Side-chain substitutions in a minibinder against a GNAT family protein

The target was a GNAT family protein from Actinomycetes, with this sequence: MFAIALTDDAELRPLQPWHADEFLANLDRCREHIAPWVGASFVATDAESARRVLQAYADRWARDDGGIWGIWQGGTLVGGVLLVSLSTARGVCEAGCWLEADAQGQGLVTRAARIVVDWAVRERGIHRVEWVTRAGNERSIAVARRLGMRRDGVLRGAAPVPEGRADMEVWSVLAPEWTA

The starting design was a 66-residue minibinder: MKEKLTDEEVEEKVQEQFRRIEKAETKEDLDEIKRDLFDMIDRAPDNLPPYYLHYVLIAYLAKKNE

The predicted pose of the binder on its target:
Amino acid sequence: MFAIALTDDAELRPLQPWHADEFLANLDRCREHIAPWVGASFVATDAESARRVLQAYADRWARDDGGIWGIWQGGTLVGGVLLVSLSTARGVCEAGCWLEADAQGQGLVTRAARIVVDWAVRERGIHRVEWVTRAGNERSIAVARRLGMRRDGVLRGAAPVPEGRADMEVWSVLAPEWTA
Amino acid sequence: MKEKLTDEEVEEKVQEQFRRIEKAETKEDLDEIKRDLFDMIDRAPDNLPPYYLHYVLIAYLAKKNE
Repeated sequence: MFAIALTDDAELRPLQPWHADEFLANLDRCREHIAPWVGASFVATDAESARRVLQAYADRWARDDGGIWGIWQGGTLVGGVLLVSLSTARGVCEAGCWLEADAQGQGLVTRAARIVVDWAVRERGIHRVEWVTRAGNERSIAVARRLGMRRDGVLRGAAPVPEGRADMEVWSVLAPEWTA
Repeated sequence: MKEKLTDEEVEEKVQEQFRRIEKAETKEDLDEIKRDLFDMIDRAPDNLPPYYLHYVLIAYLAKKNE
């Protein structure tokens, strides 16, 4: 299995359907702490739905239109990076991430996202990488800034939430700006 | 393959699920909501923004774990 070192005890690896139990456990720990980076297919509520999410991303990987990678620290899944969408024909992708609170403070998700974004830009010819996150999600915005992204704007009232509607921020980096 | 929901149907279902989640009292209530959330995911229009359904699902998970 292809793995890339992030730190002495952490690595990035593709997240596969057989990781459903680990994925579910990690998402239960992450709930509400990490920026939303996913559409409806990301949310898992039990082992079966977790497997379906991971299978959907495996299918997207096979179609060349998305992917999902796990961040493993000490053998435990602690977070990940995903390409919510990928279009080499349009030269655009949307990236996102998640990381449980106990794993924060080590630059893991930024290191992981840099690897995936670098691959998209350099190997897949992507020109524009997007990062969409809820306004006020400072941790997600900080990752976008550390990746060298700029804020394109705010999508006012774009996402339904229990209290009404939430604004979403759109951040991006372009291939000429990208430094690995 | 199930027929896709229209944008209007998705919005109506999302608002209804927020109300159902708030009022849920039993495991059966939650199981019904879960089934309807997954049906909505399966039938979502292709152009729906990825974040559109995120928060109703988070609300469900928060309620489930009370």

All structures and binding effects described here were computed, and none was measured.

The first variant combined Y52A and L61M, and was predicted to perform far worse than the starting design. Both positions lie in the binder's third helix, where Y52 had rested against target P160 and L61 against target V43 and T45. Alanine removes the ring and methionine replaces a branched side chain with a more flexible one, but the variant could not be placed reliably on the target, and neither change could be singled out. The starting design remained the template, the best design so far and the parent of the next variant.

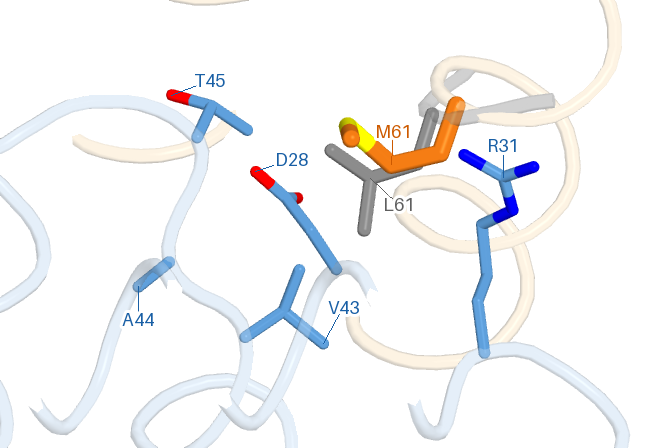
L61M near target V43, A44 and T45, overlaid on the template's pose, with the old side chain gray, the new one orange and target residues blue. These views use one predicted model apiece and draw its polar contacts as dashes; the text counts only contacts that most of the models share.

F38H, Y55H and N65W together appeared to compromise predicted binding severely. F38, in the second helix, had lain against target T45 and S49. In the third helix, Y55 had touched target R134, A159 and V161, and N65 had reached target R31. No dependable complex emerged. Histidine is smaller and more polar than either ring it replaced and may have covered these surfaces poorly, though the bulky tryptophan could also have contributed.

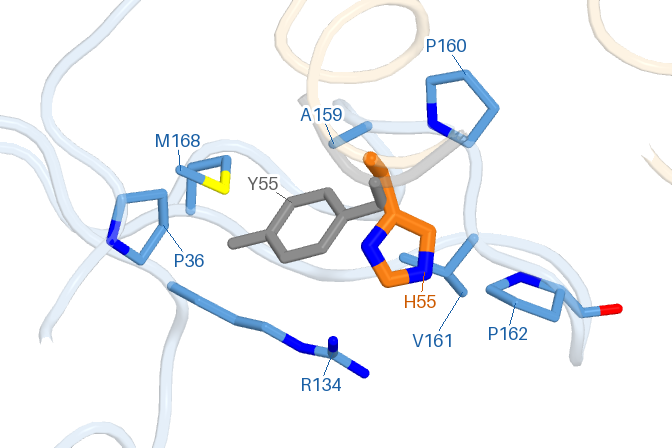
Y55H beside target R134, A159 and V161, overlaid on the template's pose.

According to the model, F38H paired with Y51W greatly decreased binding and left the binder's position uncertain. Y51, early in the third helix, had nestled among target V132, A158, A159 and M168, a largely nonpolar patch where strands meet a loop. Tryptophan may have been too large for that space, but F38H also altered the contact with target T45 and S49, so the effects could not be separated.

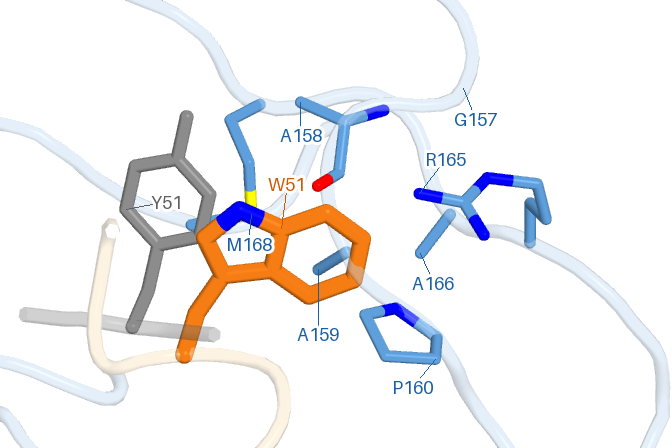
Y51W near target A158, A159 and M168, superposed on the template's pose.

The variant carrying E11Q and Y52G fared far worse than the template in the prediction, with no trustworthy placement. E11, in the first helix, had formed a salt bridge with target R165, which neutral glutamine cannot make. Glycine at 52 removed the side chain that had met target P160, and it also tends to destabilize helices. Either cost could have mattered.

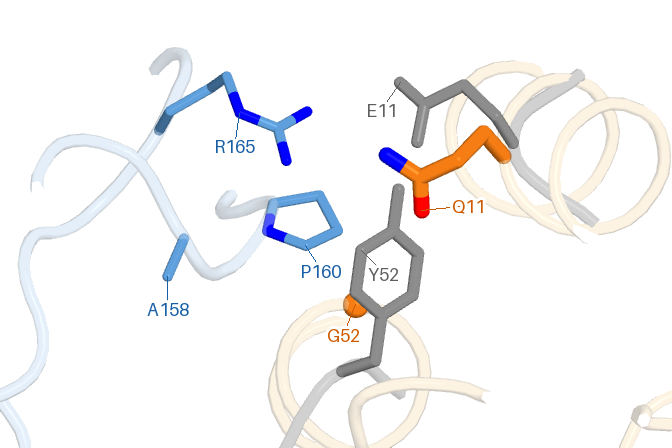
Y52G and E11Q with target A158, P160 and R165, overlaid on the template's pose.

In the calculations, Y51S with A62R appeared to weaken binding sharply, and the binder found no well-defined position. Serine is much too short to fill the space tyrosine had occupied between target V132, A158, A159 and M168. A62, in the third helix, had made no consistent contact with the target, so the lost ring seemed the likelier cause, although an effect of the arginine could not be excluded.

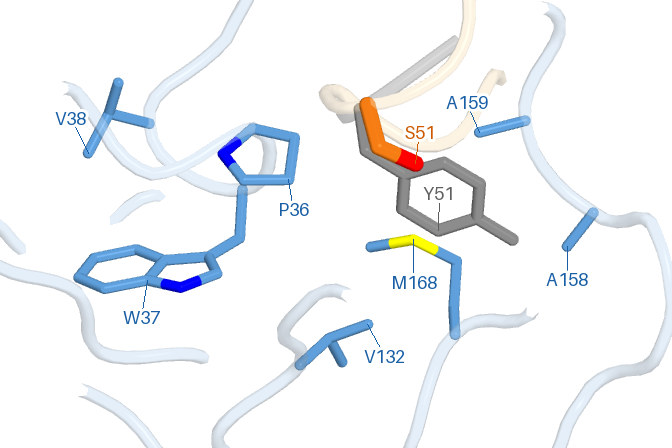
Y51S with target V132, A158, A159 and M168.

F18Y, Y51H and I58T together greatly decreased modelled binding. F18, in the first helix, had covered target P160, V161 and P162, a nonpolar stretch of loop with little obvious use for an added hydroxyl. Histidine put a smaller, more polar ring at the Y51 site, while I58, in the third helix, had had no steady partner. The complex was too uncertain to show which change mattered.

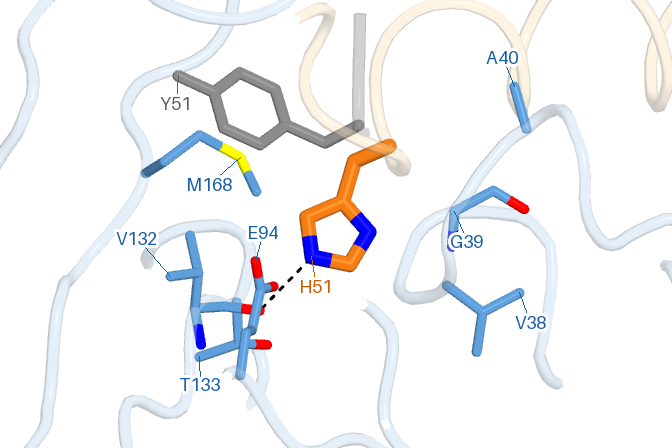
Y51H with target V38, E94, V132 and M168.

The H54E variant was predicted to perform better than the template. In the third helix, H54 had only grazed target V38 and V43. The glutamate hydrogen-bonded to the backbone of target W37 and G39 and lay against V38 and A40 in the same loop. A carboxylate is a good acceptor for exposed backbone amides, which probably explains the gain, and with no other substitution present the credit belonged here. Although binder N65 lost its contact with target R31, this variant became the template.

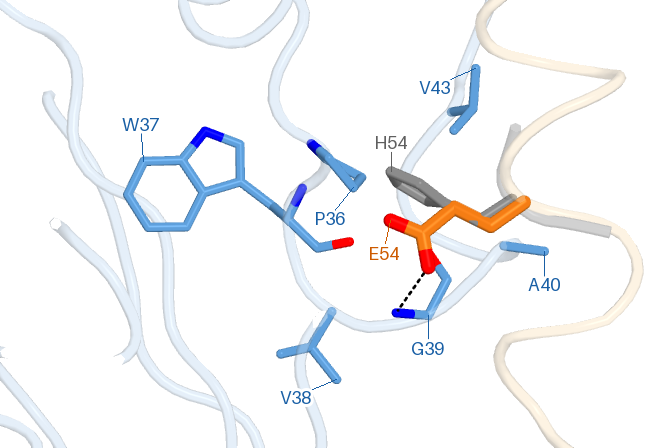
H54E against target W37, V38, G39 and A40.

K34F with Y60H appeared to compromise computed binding severely, and no reliable arrangement was found. K34, in the second helix, had formed a salt bridge with target D46, and Y60, in the third, had leaned on neighboring target T45. Phenylalanine offers an aspartate no complementary charge, and histidine offers the threonine less surface, so both changes plausibly loosened the hold on this part of the loop.

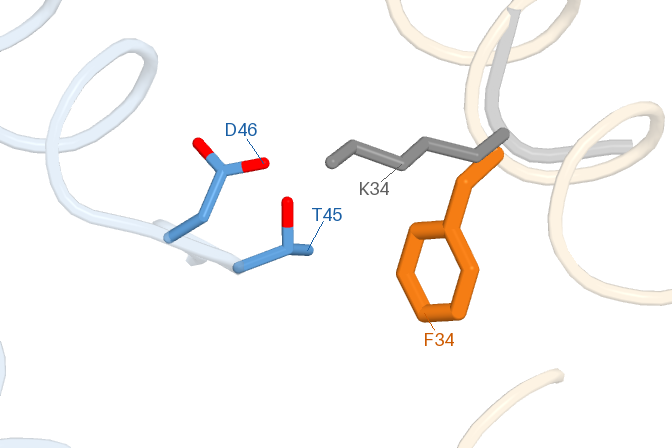
K34F near target T45 and D46, overlaid on the template's pose.

According to the model, D42Y and Y60K greatly decreased binding, leaving the complex poorly defined. D42, in the second helix, had only brushed target R52, but tyrosine removed a negative charge near that arginine. Lysine at 60 replaced the flat ring against target T45 with a flexible, charged chain. Both replacements of Y60 had now fared badly, though each had come with a second substitution.

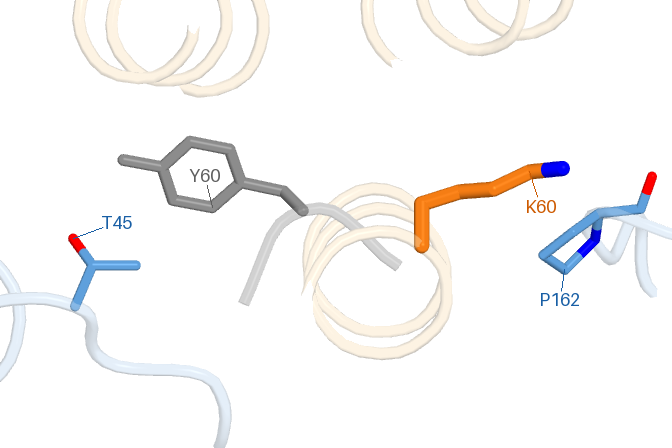
Y60K with target T45 and P162, superposed on the template's pose.

The variant with L57V, I58M and K64Y, all in the third helix, performed better than the template in the prediction. V57 kept the leucine's contacts with target A40 and V43. I58 had rested on target P36, whereas M58 only skimmed I34 and P36. K64 had been making little contact with target T45 in this template, but Y64 lay against it and hydrogen-bonded to its backbone.

The second helix also engaged more closely, with binder K34 gaining a hydrogen bond to target T45, and binder L37 and F38 reaching target V43. The tyrosine gave the most visible local improvement, but its share could not be isolated. All three substitutions were carried forward.

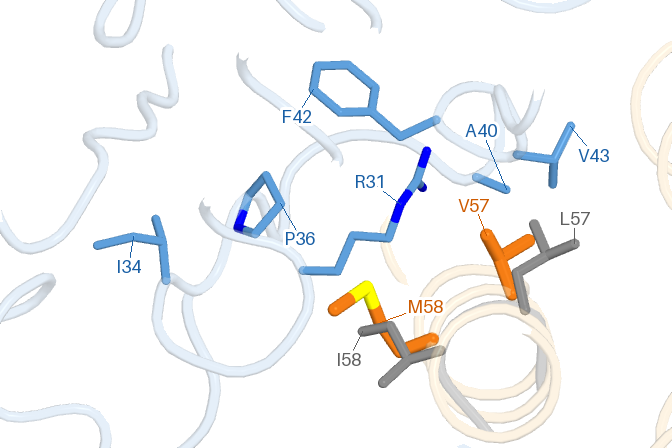
L57V and I58M with target I34, P36, A40 and V43.

D42W with Y51E appeared to damage predicted binding badly, and the binder could no longer be positioned with confidence. In the new template, D42 had formed a full salt bridge with target R52, which tryptophan cannot maintain. Y51 had added target L155 to its contacts with V132, A158, A159 and M168. Burying a carboxylate among those nonpolar residues would probably be costly, so both substitutions were suspect.

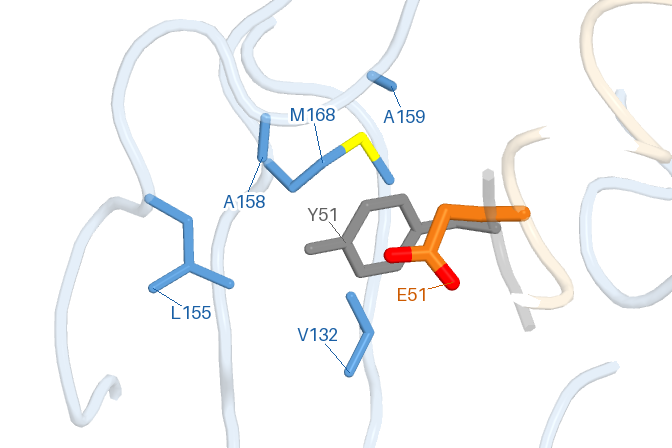
Y51E among target V132, L155, A158, A159 and M168, overlaid on the template's pose.

F18N and E54I together greatly decreased modelled binding and gave no credible complex. Asparagine is a small, polar substitute for the ring that had covered target P160, V161 and P162. The isoleucine side chain cannot make the hydrogen bonds that E54 had formed in this template with the backbone of target W37 and V38. The pair may therefore have weakened the grip on two separate loops at once.

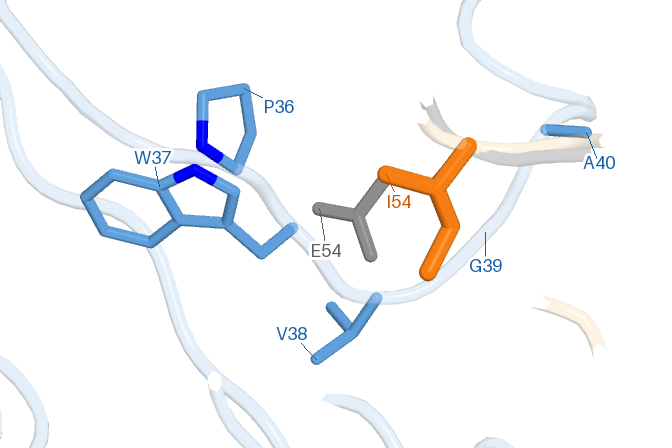
E54I beside target W37, V38 and G39, overlaid on the template's pose.

On its own, L37H was predicted to perform far worse than the template. L37, in the second helix, had made a hydrophobic contact with target V43. The variant had no reliable placement to inspect, but a polar, rigid imidazole probably suited the valine less well than leucine did. It may also have disturbed the packing between the binder's own helices.

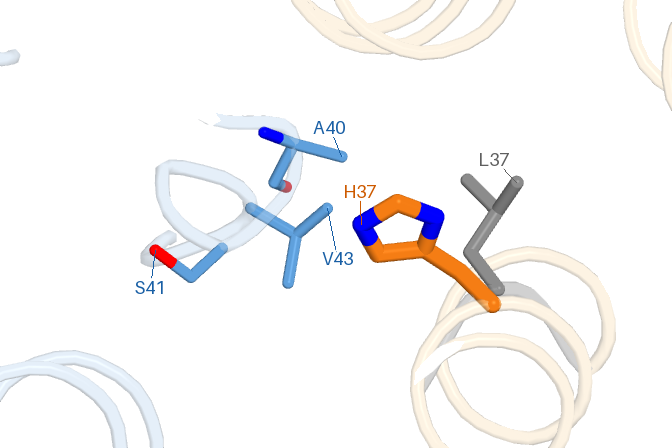
L37H near target A40, S41 and V43, superposed on the template's pose.

In the calculations, F38W with Y52V appeared to boost binding. F38 had touched target V43, S49 and R52. W38 kept V43 and R52, exchanged S49 for V53, and added a hydrogen bond to the backbone of target V43. An indole suits such a site because it combines a broad nonpolar face with an NH donor. Binder V52 made only glancing contact with target P160, showing that a ring there was dispensable in this setting.

Nearby, binder E54 gained a hydrogen bond to the backbone of target G39, and binder V57 picked up target S41 and F42, while both V57 and binder I41 lost target A40. The tryptophan seemed the likelier source of the gain, though it was not tested alone. Both substitutions entered the template.

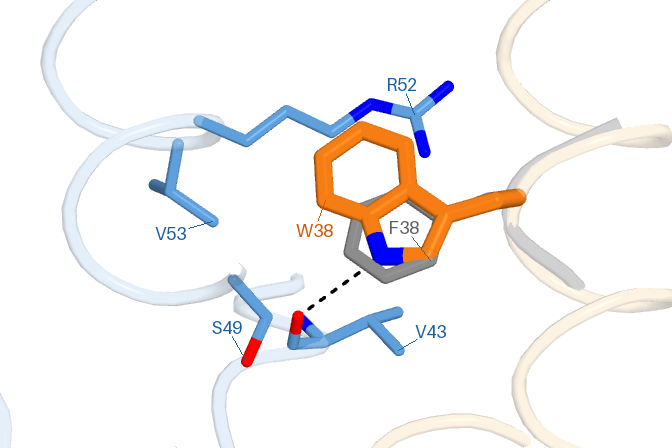
F38W with target V43, S49, R52 and V53.

According to the model, W38F, E54H and Y64K greatly decreased binding, and the binder's placement became uncertain. Each restored a starting residue at a position that had been hydrogen-bonding to target backbone, W38 to V43, E54 to G39 and Y64 to T45. Each old residue had been tolerated before, so the drop may have reflected their combined loss alongside the other retained substitutions.

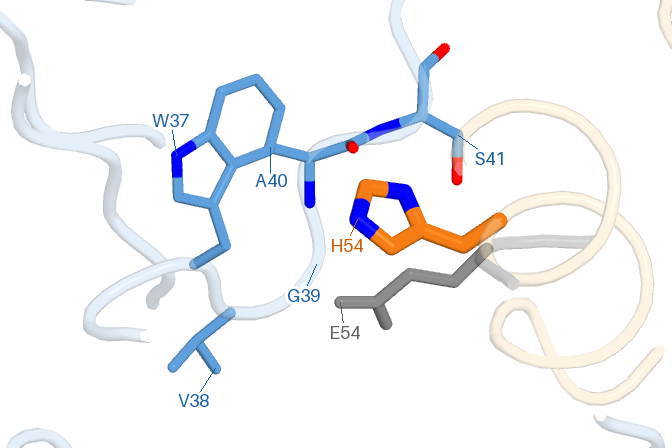
E54H near target W37, V38, G39 and A40, overlaid on the template's pose.

The L61Q variant was predicted to perform far worse than the template. L61 had by now been making only light contact with target F42, A44 and T45. The glutamine lay against target R31 and hydrogen-bonded to the backbone of target F42, so the contacts did not explain the result. One possibility is that the new bond failed to repay the cost of partly burying a polar amide.

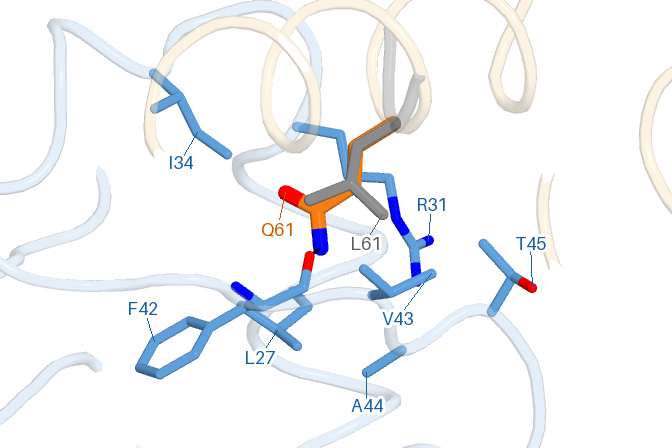
L61Q with target R31, F42, A44 and T45.

N65S appeared to compromise computed binding severely, leaving no dependable complex. N65, at the end of the third helix, had only brushed target D28, and so slight a contact did not account for so large a change.

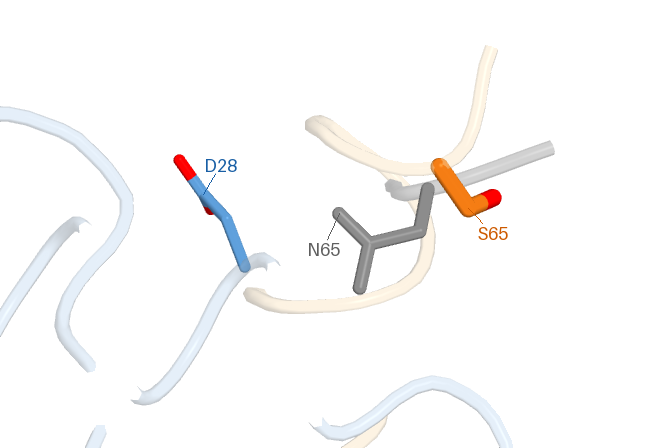
N65S near target D28, overlaid on the template's pose.

The best design overall carried F38W, Y52V, H54E, L57V, I58M and K64Y. It had a confidently modelled interface and was predicted to bind far better than the starting design. Its sequence was: MKEKLTDEEVEEKVQEQFRRIEKAETKEDLDEIKRDLWDMIDRAPDNLPPYVLEYVVMAYLAKYNE

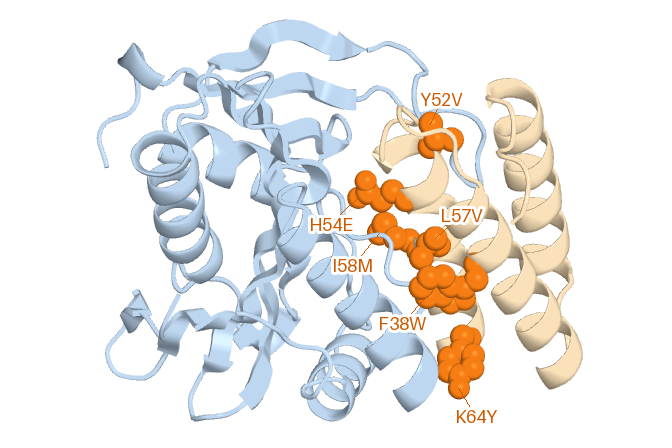
The final complex, with the target pale blue, the binder pale orange and side chains that differ from the start shown as orange spheres.

The predictions favored a binder that held two target loops with nonpolar side chains and well-placed polar groups. Along the target loop from I34 to D46, they favored backbone hydrogen bonds, from glutamate at binder position 54 to G39, tryptophan at 38 to V43 and tyrosine at 64 to T45. The glutamate was the only gain demonstrated alone. Around these, binder L37 and V57 covered target V43, M58 met target I34 and W37, and Y60 lay against target T45.

At the target loop from A158 to P162 and the adjoining strands, the predictions favored keeping aromatic rings at binder positions 18, 51 and 55, supported by V14 and P50, while valine sufficed at 52. Every variant replacing Y51, whether with a larger, smaller or charged residue, fared far worse, though always with other substitutions present. The favored design also paired binder E11, K34 and D42 with target R165, D46 and R52, respectively.

The predictions argued against removing those charges or putting small or polar residues on the nonpolar patches, although most of that evidence came from combined substitutions. The direct warnings were L37H, L61Q and N65S, and the last two suggested caution even where a side chain made little contact with the target.